Scientist: This site on the AMP-binding enzyme C-terminal domain-containing protein from Aeromicrobium camelliae mixes exposed strand backbone, greasy side chains and charges. How does a minibinder satisfy all three?

The target: MPSSARCVAAMRTLASLSPTTSAARHSAVIVNTVVGRAVTNVYPREVEDVLLDHPLVREAAVVGLPDPTWVEAVTAVVVLSPGVEPDESVRDELTSHVAQRLAAYKKPRLVVFSETIPKTAVGKLDRKRLRADLESRAVTEA

The starting binder: PRIIDLADGEYSLRLMLRPLPDGGTMGSAVLYRDGEFMVQQLIEYDSRISERDMREIARLLFRRLVRDVEAAENQ

Predicted structure:
């Protein structure tokens, strides 16, 4: 068995280097003597689920848009409930909703309102097509 | 920023490392399954990262994130 004391010491060192005062989860990434601290992990599906719990949201899909700093900018595409107008107040409400239930650092970087979200032949959200549509709009608007 | 891409079966990973002004490194790793964004993990290091260590980090993250995604789907 690998030395338990060496592994425990490495994990304790990571925990003591910088206390995470937020609700952020830590996991060590250790390669040789290089020790990495996980800052955050974001699962698009958990952000979608939290958004779908909000009464203003009819549909939600979370995709990534290419980002030169983060690889992917976490992007929520939201179809609002009937009668709800897309504006900054609604955007702030949904962003706060995610931050409160998951953590501030898991909130999407972008929120895009749409009338529809594409579906596959079997009726599931087509996130690949949604991402492609968003990428096409970003290139055109640049 | 330095980038490494790994692929195995339906999964692929992109790891990007970016130097920080204080001498550290910020890493961003994204796992895809059949091109779909499955999870993003940010990692901070307090030093620069050698090319060899970057490859080992990418392999470790690839295996860990695949395991994590599959465990979450079995819930």
């Amino acid at each position: 068995m690998p030395s338990s004391a060496r592994c425990v010491a490495a994990m304790r060192t990571l925990a003591s280097l910088s206390p995470t005062t937020s609700a952020a989860r830590h996991s060590a990434v250790i390669v040789n003597t290089v020790v990495g601290r996980a800052v955050t992990n974001v699962y698009p599906r958990e952000v979608e689920d939290v958004l779908l719990d909000h009464p203003l949201v009819r549909e939600a899909a979370v995709v990534g848009l290419p980002d030169p700093t983060w690889v992917e900018a976490v992007t929520a595409v939201v179809v609002l409930s009937p009668g709800v107008e897309p504006d900054e107040s609604v955007r702030d409400e949904l962003t706060s909703h995610v931050a409160q239930r998951l953590a501030a650092y898991k909130k999407p970087r972008l929120v895009v309102f749409s009338e529809t979200i594409p579906k596959t032949a079997v009726g599931k959200l087509d996130r690949k097509r949604l991402r492609a549509d968003l990428e096409s709009r970003a290139v055109t608007e640049a | 920023p330095r980038i490494i891409d790994l692929a195995d079966g339906e999964y692929s990973l992109r790891l990007m490392l970016r130097p920080l002004p204080d001498g550290g490194t910020m890493g961003s790793a994204v796992l895809y399954r059949d091109g779909e964004f499955m999870v993003q993990q940010l990692i901070e290091y307090d030093s620069r990262i050698s090319e060899r260590d970057m490859r080992e980090i990418a392999r470790l993250l690839f295996r860990r994130l695949v395991r994590d995604v599959e465990a979450a789907e079995n819930q």

Colleague: Initially, binder strand 4 pairs with the target's strand from R37 to V42, while strands 2 and 3 cover target W70, V71 and E72. All structures and binding outcomes here are computed, not measured.

Scientist: With the starting binder as the reference, take R to F at position 14, M to P at 16 and L to F at 60.

Colleague: This candidate comes out far behind in the prediction, with no reliable placement. Binder R14 and M16 originally rest on target V71. Proline lacks a backbone NH and may disrupt strand 2, though no change is isolated.

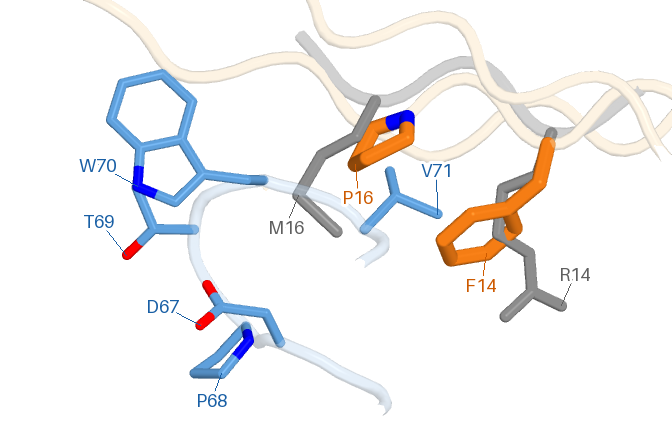
Binder M16P and R14F near target P68, T69 and V71, with old side chains gray, new ones orange and target residues blue. Throughout, dashed lines are the polar contacts of just the one model drawn; the text counts only contacts that most of the models share.

Scientist: What about Y to M at position 32, E to Y at 36 and L to Y at 60?

Colleague: Computed binding drops sharply, leaving the pose uncertain. Methionine cannot replace Y32's hydrogen bond to target E72, nor tyrosine E36's salt bridges to target R45 and R127. Either loss could matter.

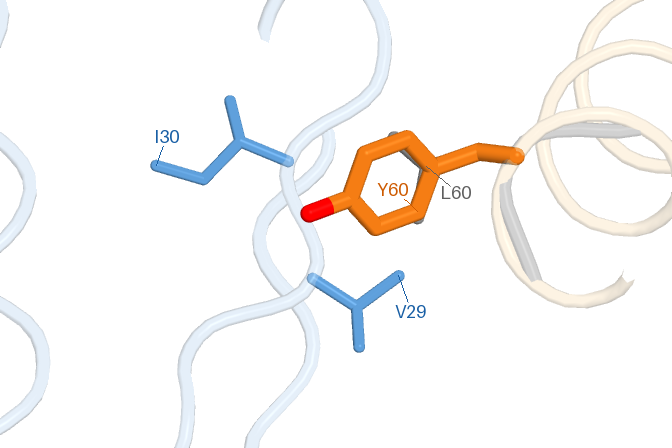
Binder L60Y near target V29 and I30.

Scientist: And L to R at position 42 alone?

Colleague: Predicted affinity increases, making this the reference. Arginine still lies against target W70 but gives up packing on T40, while binder R18 gains a hydrogen bond to target P68's backbone. Arginine can stack on aromatic rings, but the contacts leave the gain largely unexplained.

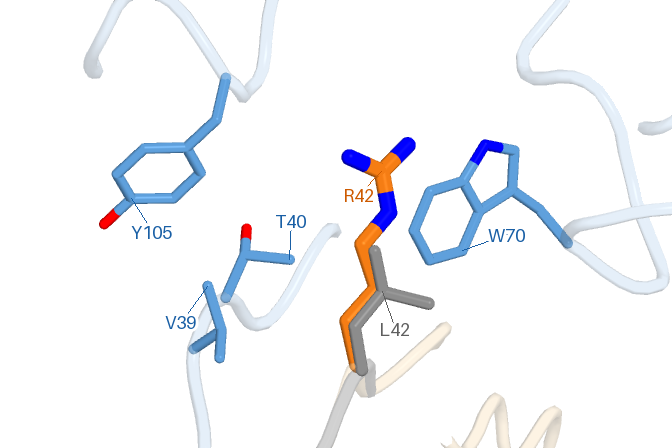
Binder L42R near target V39, T40 and W70.

Scientist: Next, F to Q at position 37, Q to N at 41 and R to Y at 42?

Colleague: The modelled interaction gets much weaker, and no dependable pose emerges. Binder F37 sits against target P44, V63 and V74, a greasy patch that polar glutamine probably suits poorly, although the other changes may contribute.

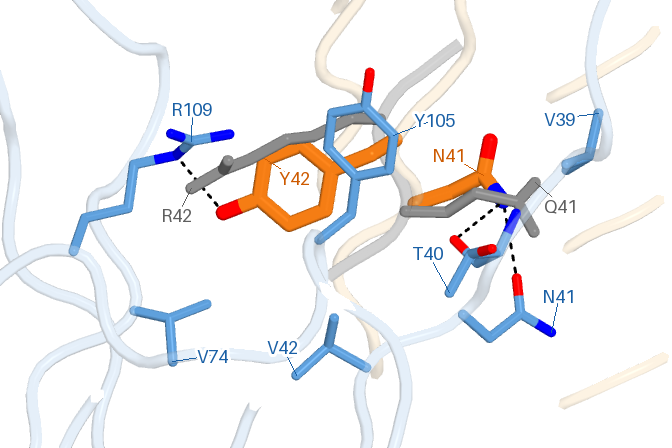
Binder R42Y and Q41N near target T40, N41 and V42.

Scientist: How about M to L at position 16 with Q to E at 41?

Colleague: The pair is predicted to be beneficial and joins the reference. Leucine keeps target V71 but lets go of P68. Glutamate loses a hydrogen bond to target N41, yet packs there and against A38. Neither clearly accounts for the improvement.

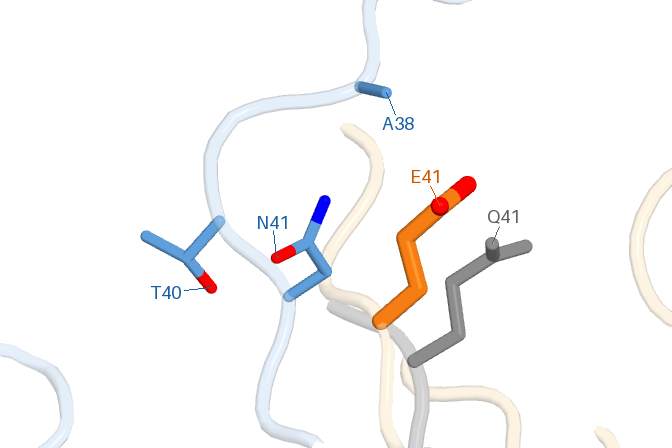
Binder Q41E near target A38, T40 and N41.

Scientist: Suppose we change V to I at position 30 and E to F at 56.

Colleague: Predicted affinity decreases greatly. Phenylalanine reaches from the binder's helix to target L14, but position 30 loses target V71, as does binder R14. The larger isoleucine may crowd this area, or phenylalanine may pull the binder askew.

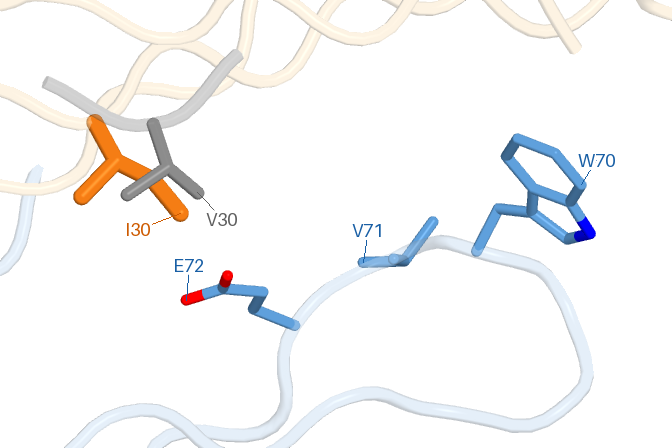
Binder V30I near target W70, V71 and E72.

Scientist: What does R to H at position 42 do?

Colleague: It is predicted to be neutral, so arginine stays. Histidine preserves the strand pairing and contact with target W70 and adds packing on T40, while binder S28 loses a hydrogen bond. Arginine's charge seems dispensable.

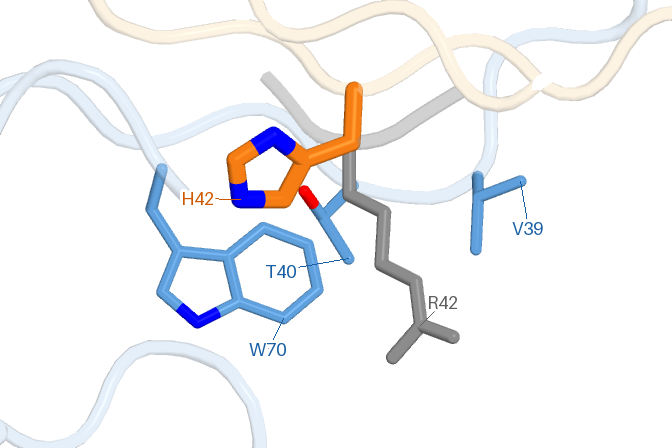
Binder R42H near target V39, T40 and W70.

Scientist: Consider F to M at position 37, R to W at 42 and L to Y at 60.

Colleague: Computed binding goes up, and all three enter the reference. In a shifted pose, tryptophan spans target M11, T40, V42 and W70, plausibly burying more greasy surface. Tyrosine settles on target V34 and V35, whereas leucine only grazed the target. Methionine covers less than phenylalanine but retains target P44 and E72. Binder D22 and D46 also gain salt bridges to target R12 and R37, respectively. The credit belongs to the combination.

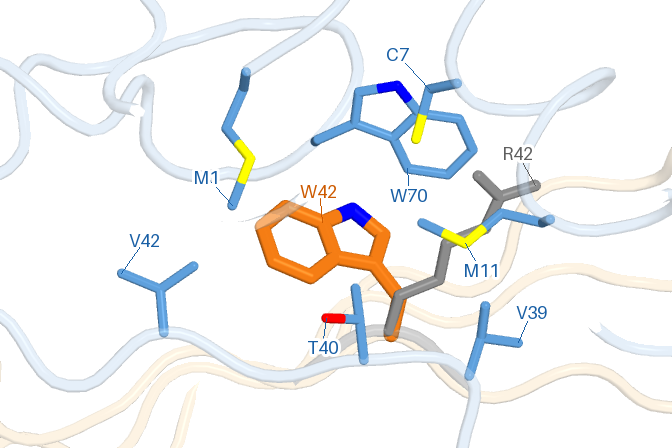
Binder R42W near target M11, T40, V42 and W70.

Scientist: Then E to S at position 44, D to Y at 46 and E to Y at 56?

Colleague: That comes out behind in the prediction. Serine keeps the backbone hydrogen bond to target R37, but the salt bridges from binder E44 and D46 to that arginine vanish. Y56's new contact with target V34 apparently cannot compensate.

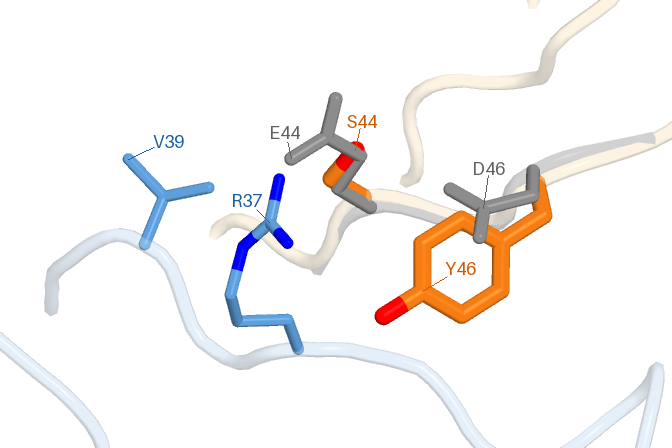
Binder E44S and D46Y near target R37 and V39.

Scientist: Try V to Y at position 39, W to Q at 42 and D to A at 68.

Colleague: Computed binding goes down steeply. Tyrosine adds a hydrogen bond to target N41, and position 68 had little contact to lose. Glutamine no longer reaches target M11 or V42, and the binder moves, so reduced hydrophobic coverage is one likely cause.

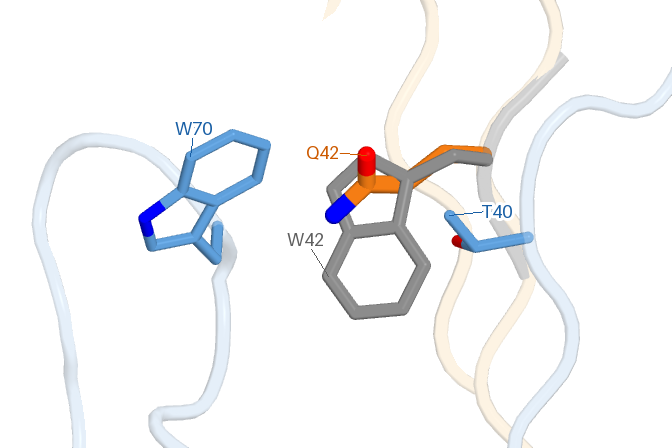
Binder W42Q near target T40 and W70.

Scientist: What of Y to F at position 32, M to V at 38 and D to H at 46?

Colleague: Together they are predicted to be strongly deleterious. Phenylalanine lacks the hydroxyl that bonds to target E72, and histidine touches target R37 without aspartate's salt bridge. Position 38 stays peripheral. The pose shifts, perhaps because those polar anchors are gone.

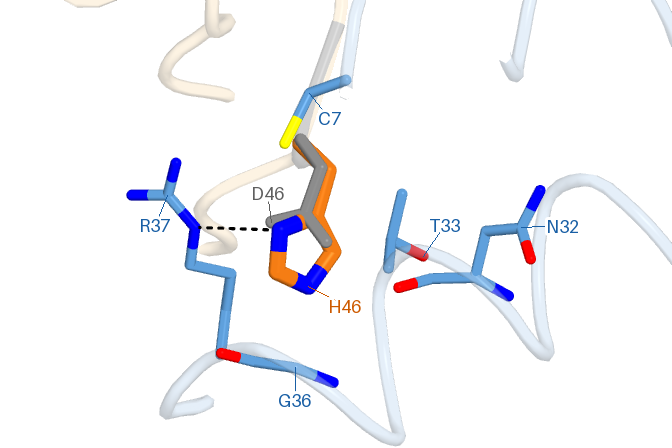
Binder D46H near target G36 and R37.

Scientist: And just Q to F at position 40?

Colleague: Predicted affinity falls a long way. Glutamine's side chain hydrogen-bonds to the backbone of target W70 and E72. Phenylalanine keeps the strand pairing and lies against target E72 and V74, but cannot make those bonds. Added greasy contact seems a poor trade for leaving backbone groups unpartnered.

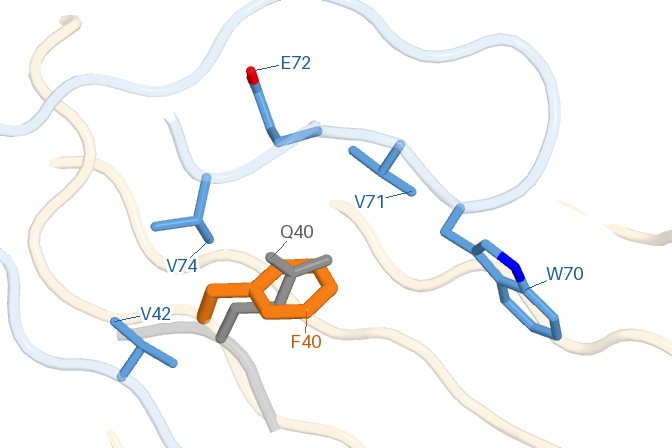
Binder Q40F near target W70, E72 and V74.

Scientist: How does Q to K at position 40 fare, with E to L at 41?

Colleague: It finishes far behind in the prediction, without a trustworthy pose. Lysine donates hydrogen bonds but cannot also accept them as glutamine's amide does. That fits a specific need for Q40, though leucine, replacing a contact with target N41, may share responsibility.

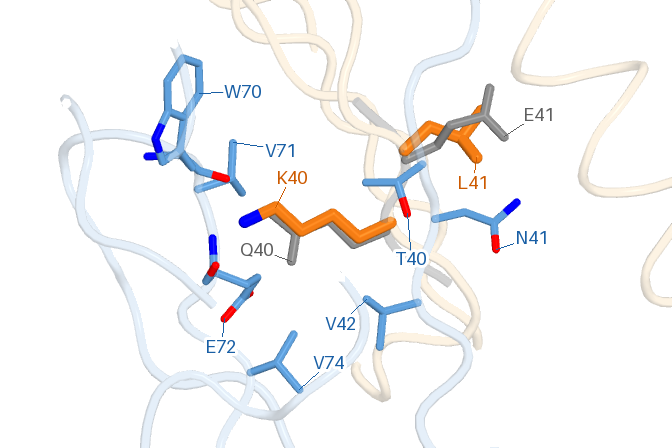
Binder Q40K and E41L near target N41, W70 and E72.

Scientist: Now E to P at position 10, L to M at 16 and W to R at 42?

Colleague: The modelled interaction gets weaker. Position 10 has no lasting contact either way, and methionine trades target W70 for P68 and T69. Arginine retains target W70 but misses M11, T40 and V42, and the pose moves. This supports tryptophan's value without isolating it.

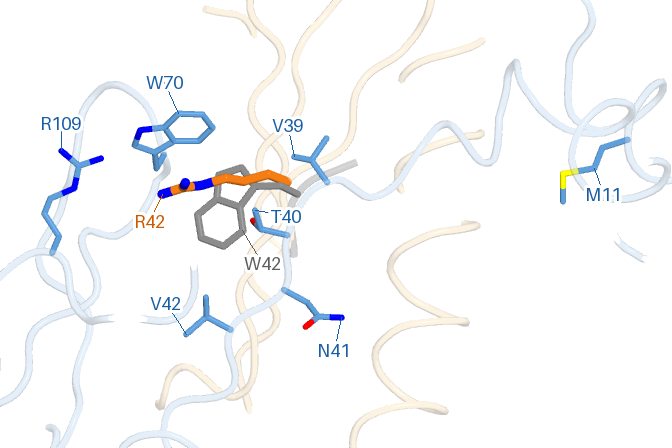
Binder W42R near target M11, T40, V42 and W70.

Scientist: Take L to S at position 16, D to Y at 22 and V to W at 39.

Colleague: Predicted affinity decreases sharply, and the placement becomes unreliable. Serine offers less than leucine to target W70 and V71, tyrosine cannot form a salt bridge with target R12, and tryptophan may be too bulky beside target Y43.

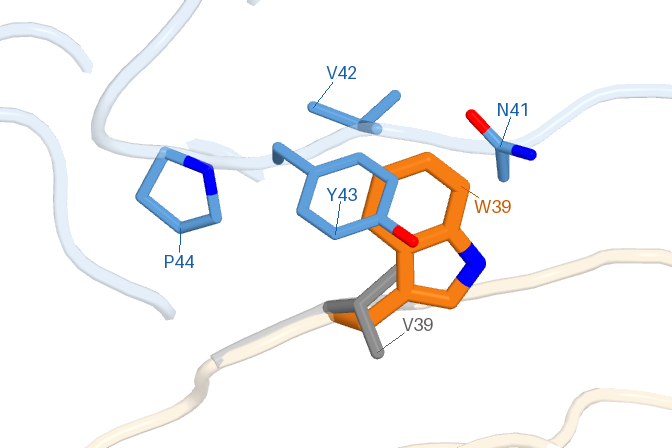
Binder V39W near target N41, Y43 and P44.

Scientist: What about R to F at position 14, M to F at 26 and Y to W at 60?

Colleague: Computed binding is much lower, with no credible pose. Binder R14 touches target V71, M26 touches target V39 and W70, and Y60 touches target V34 and V35. Larger or stiffer rings may not fit these occupied spaces.

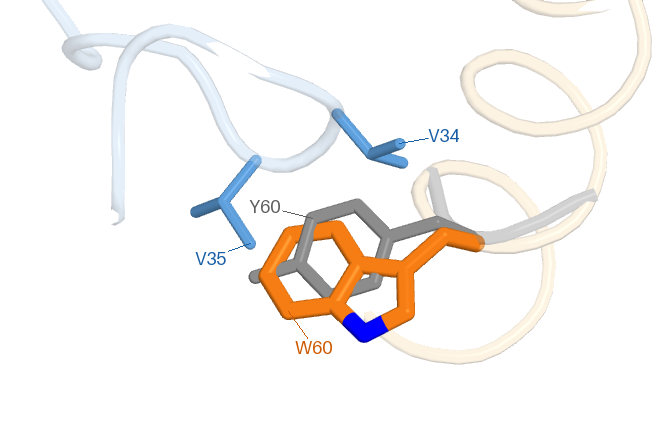
Binder Y60W near target V34 and V35.

Scientist: Which design is best overall?

Colleague: The reference carrying L16, M37, E41, W42 and Y60. It comes out far ahead of the start in the prediction, with a confidently modelled interface.

Its sequence: PRIIDLADGEYSLRLLLRPLPDGGTMGSAVLYRDGEMMVQEWIEYDSRISERDMREIARYLFRRLVRDVEAAENQ

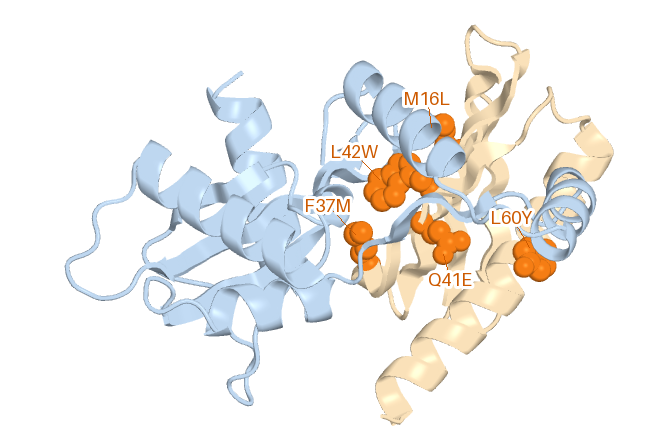
The final complex, with the target pale blue, the binder pale orange and side chains differing from the start as orange spheres.

Scientist: So what does this target want?

Colleague: The predictions favor a binder strand paired with the target's, with Q40's amide bonding to the backbone of target W70 and E72. Binder position 42 appears to suit a broad aromatic reaching from target M11 to W70. Nonpolar side chains at binder 16, 26, 30 and 37 cover the greasy surface, and Y60 covers target V34 and V35.

Around these, the predictions favor binder Y32's hydroxyl facing target E72, and acidic residues at binder 22 for target R12, 36 for R127, and 44 and 46 for R37. They disfavor trading these polar partners for greasy bulk, putting proline in strand 2, or enlarging binder 30 and 39. The evidence is firmest for Q40, since the other warnings rest on combined changes.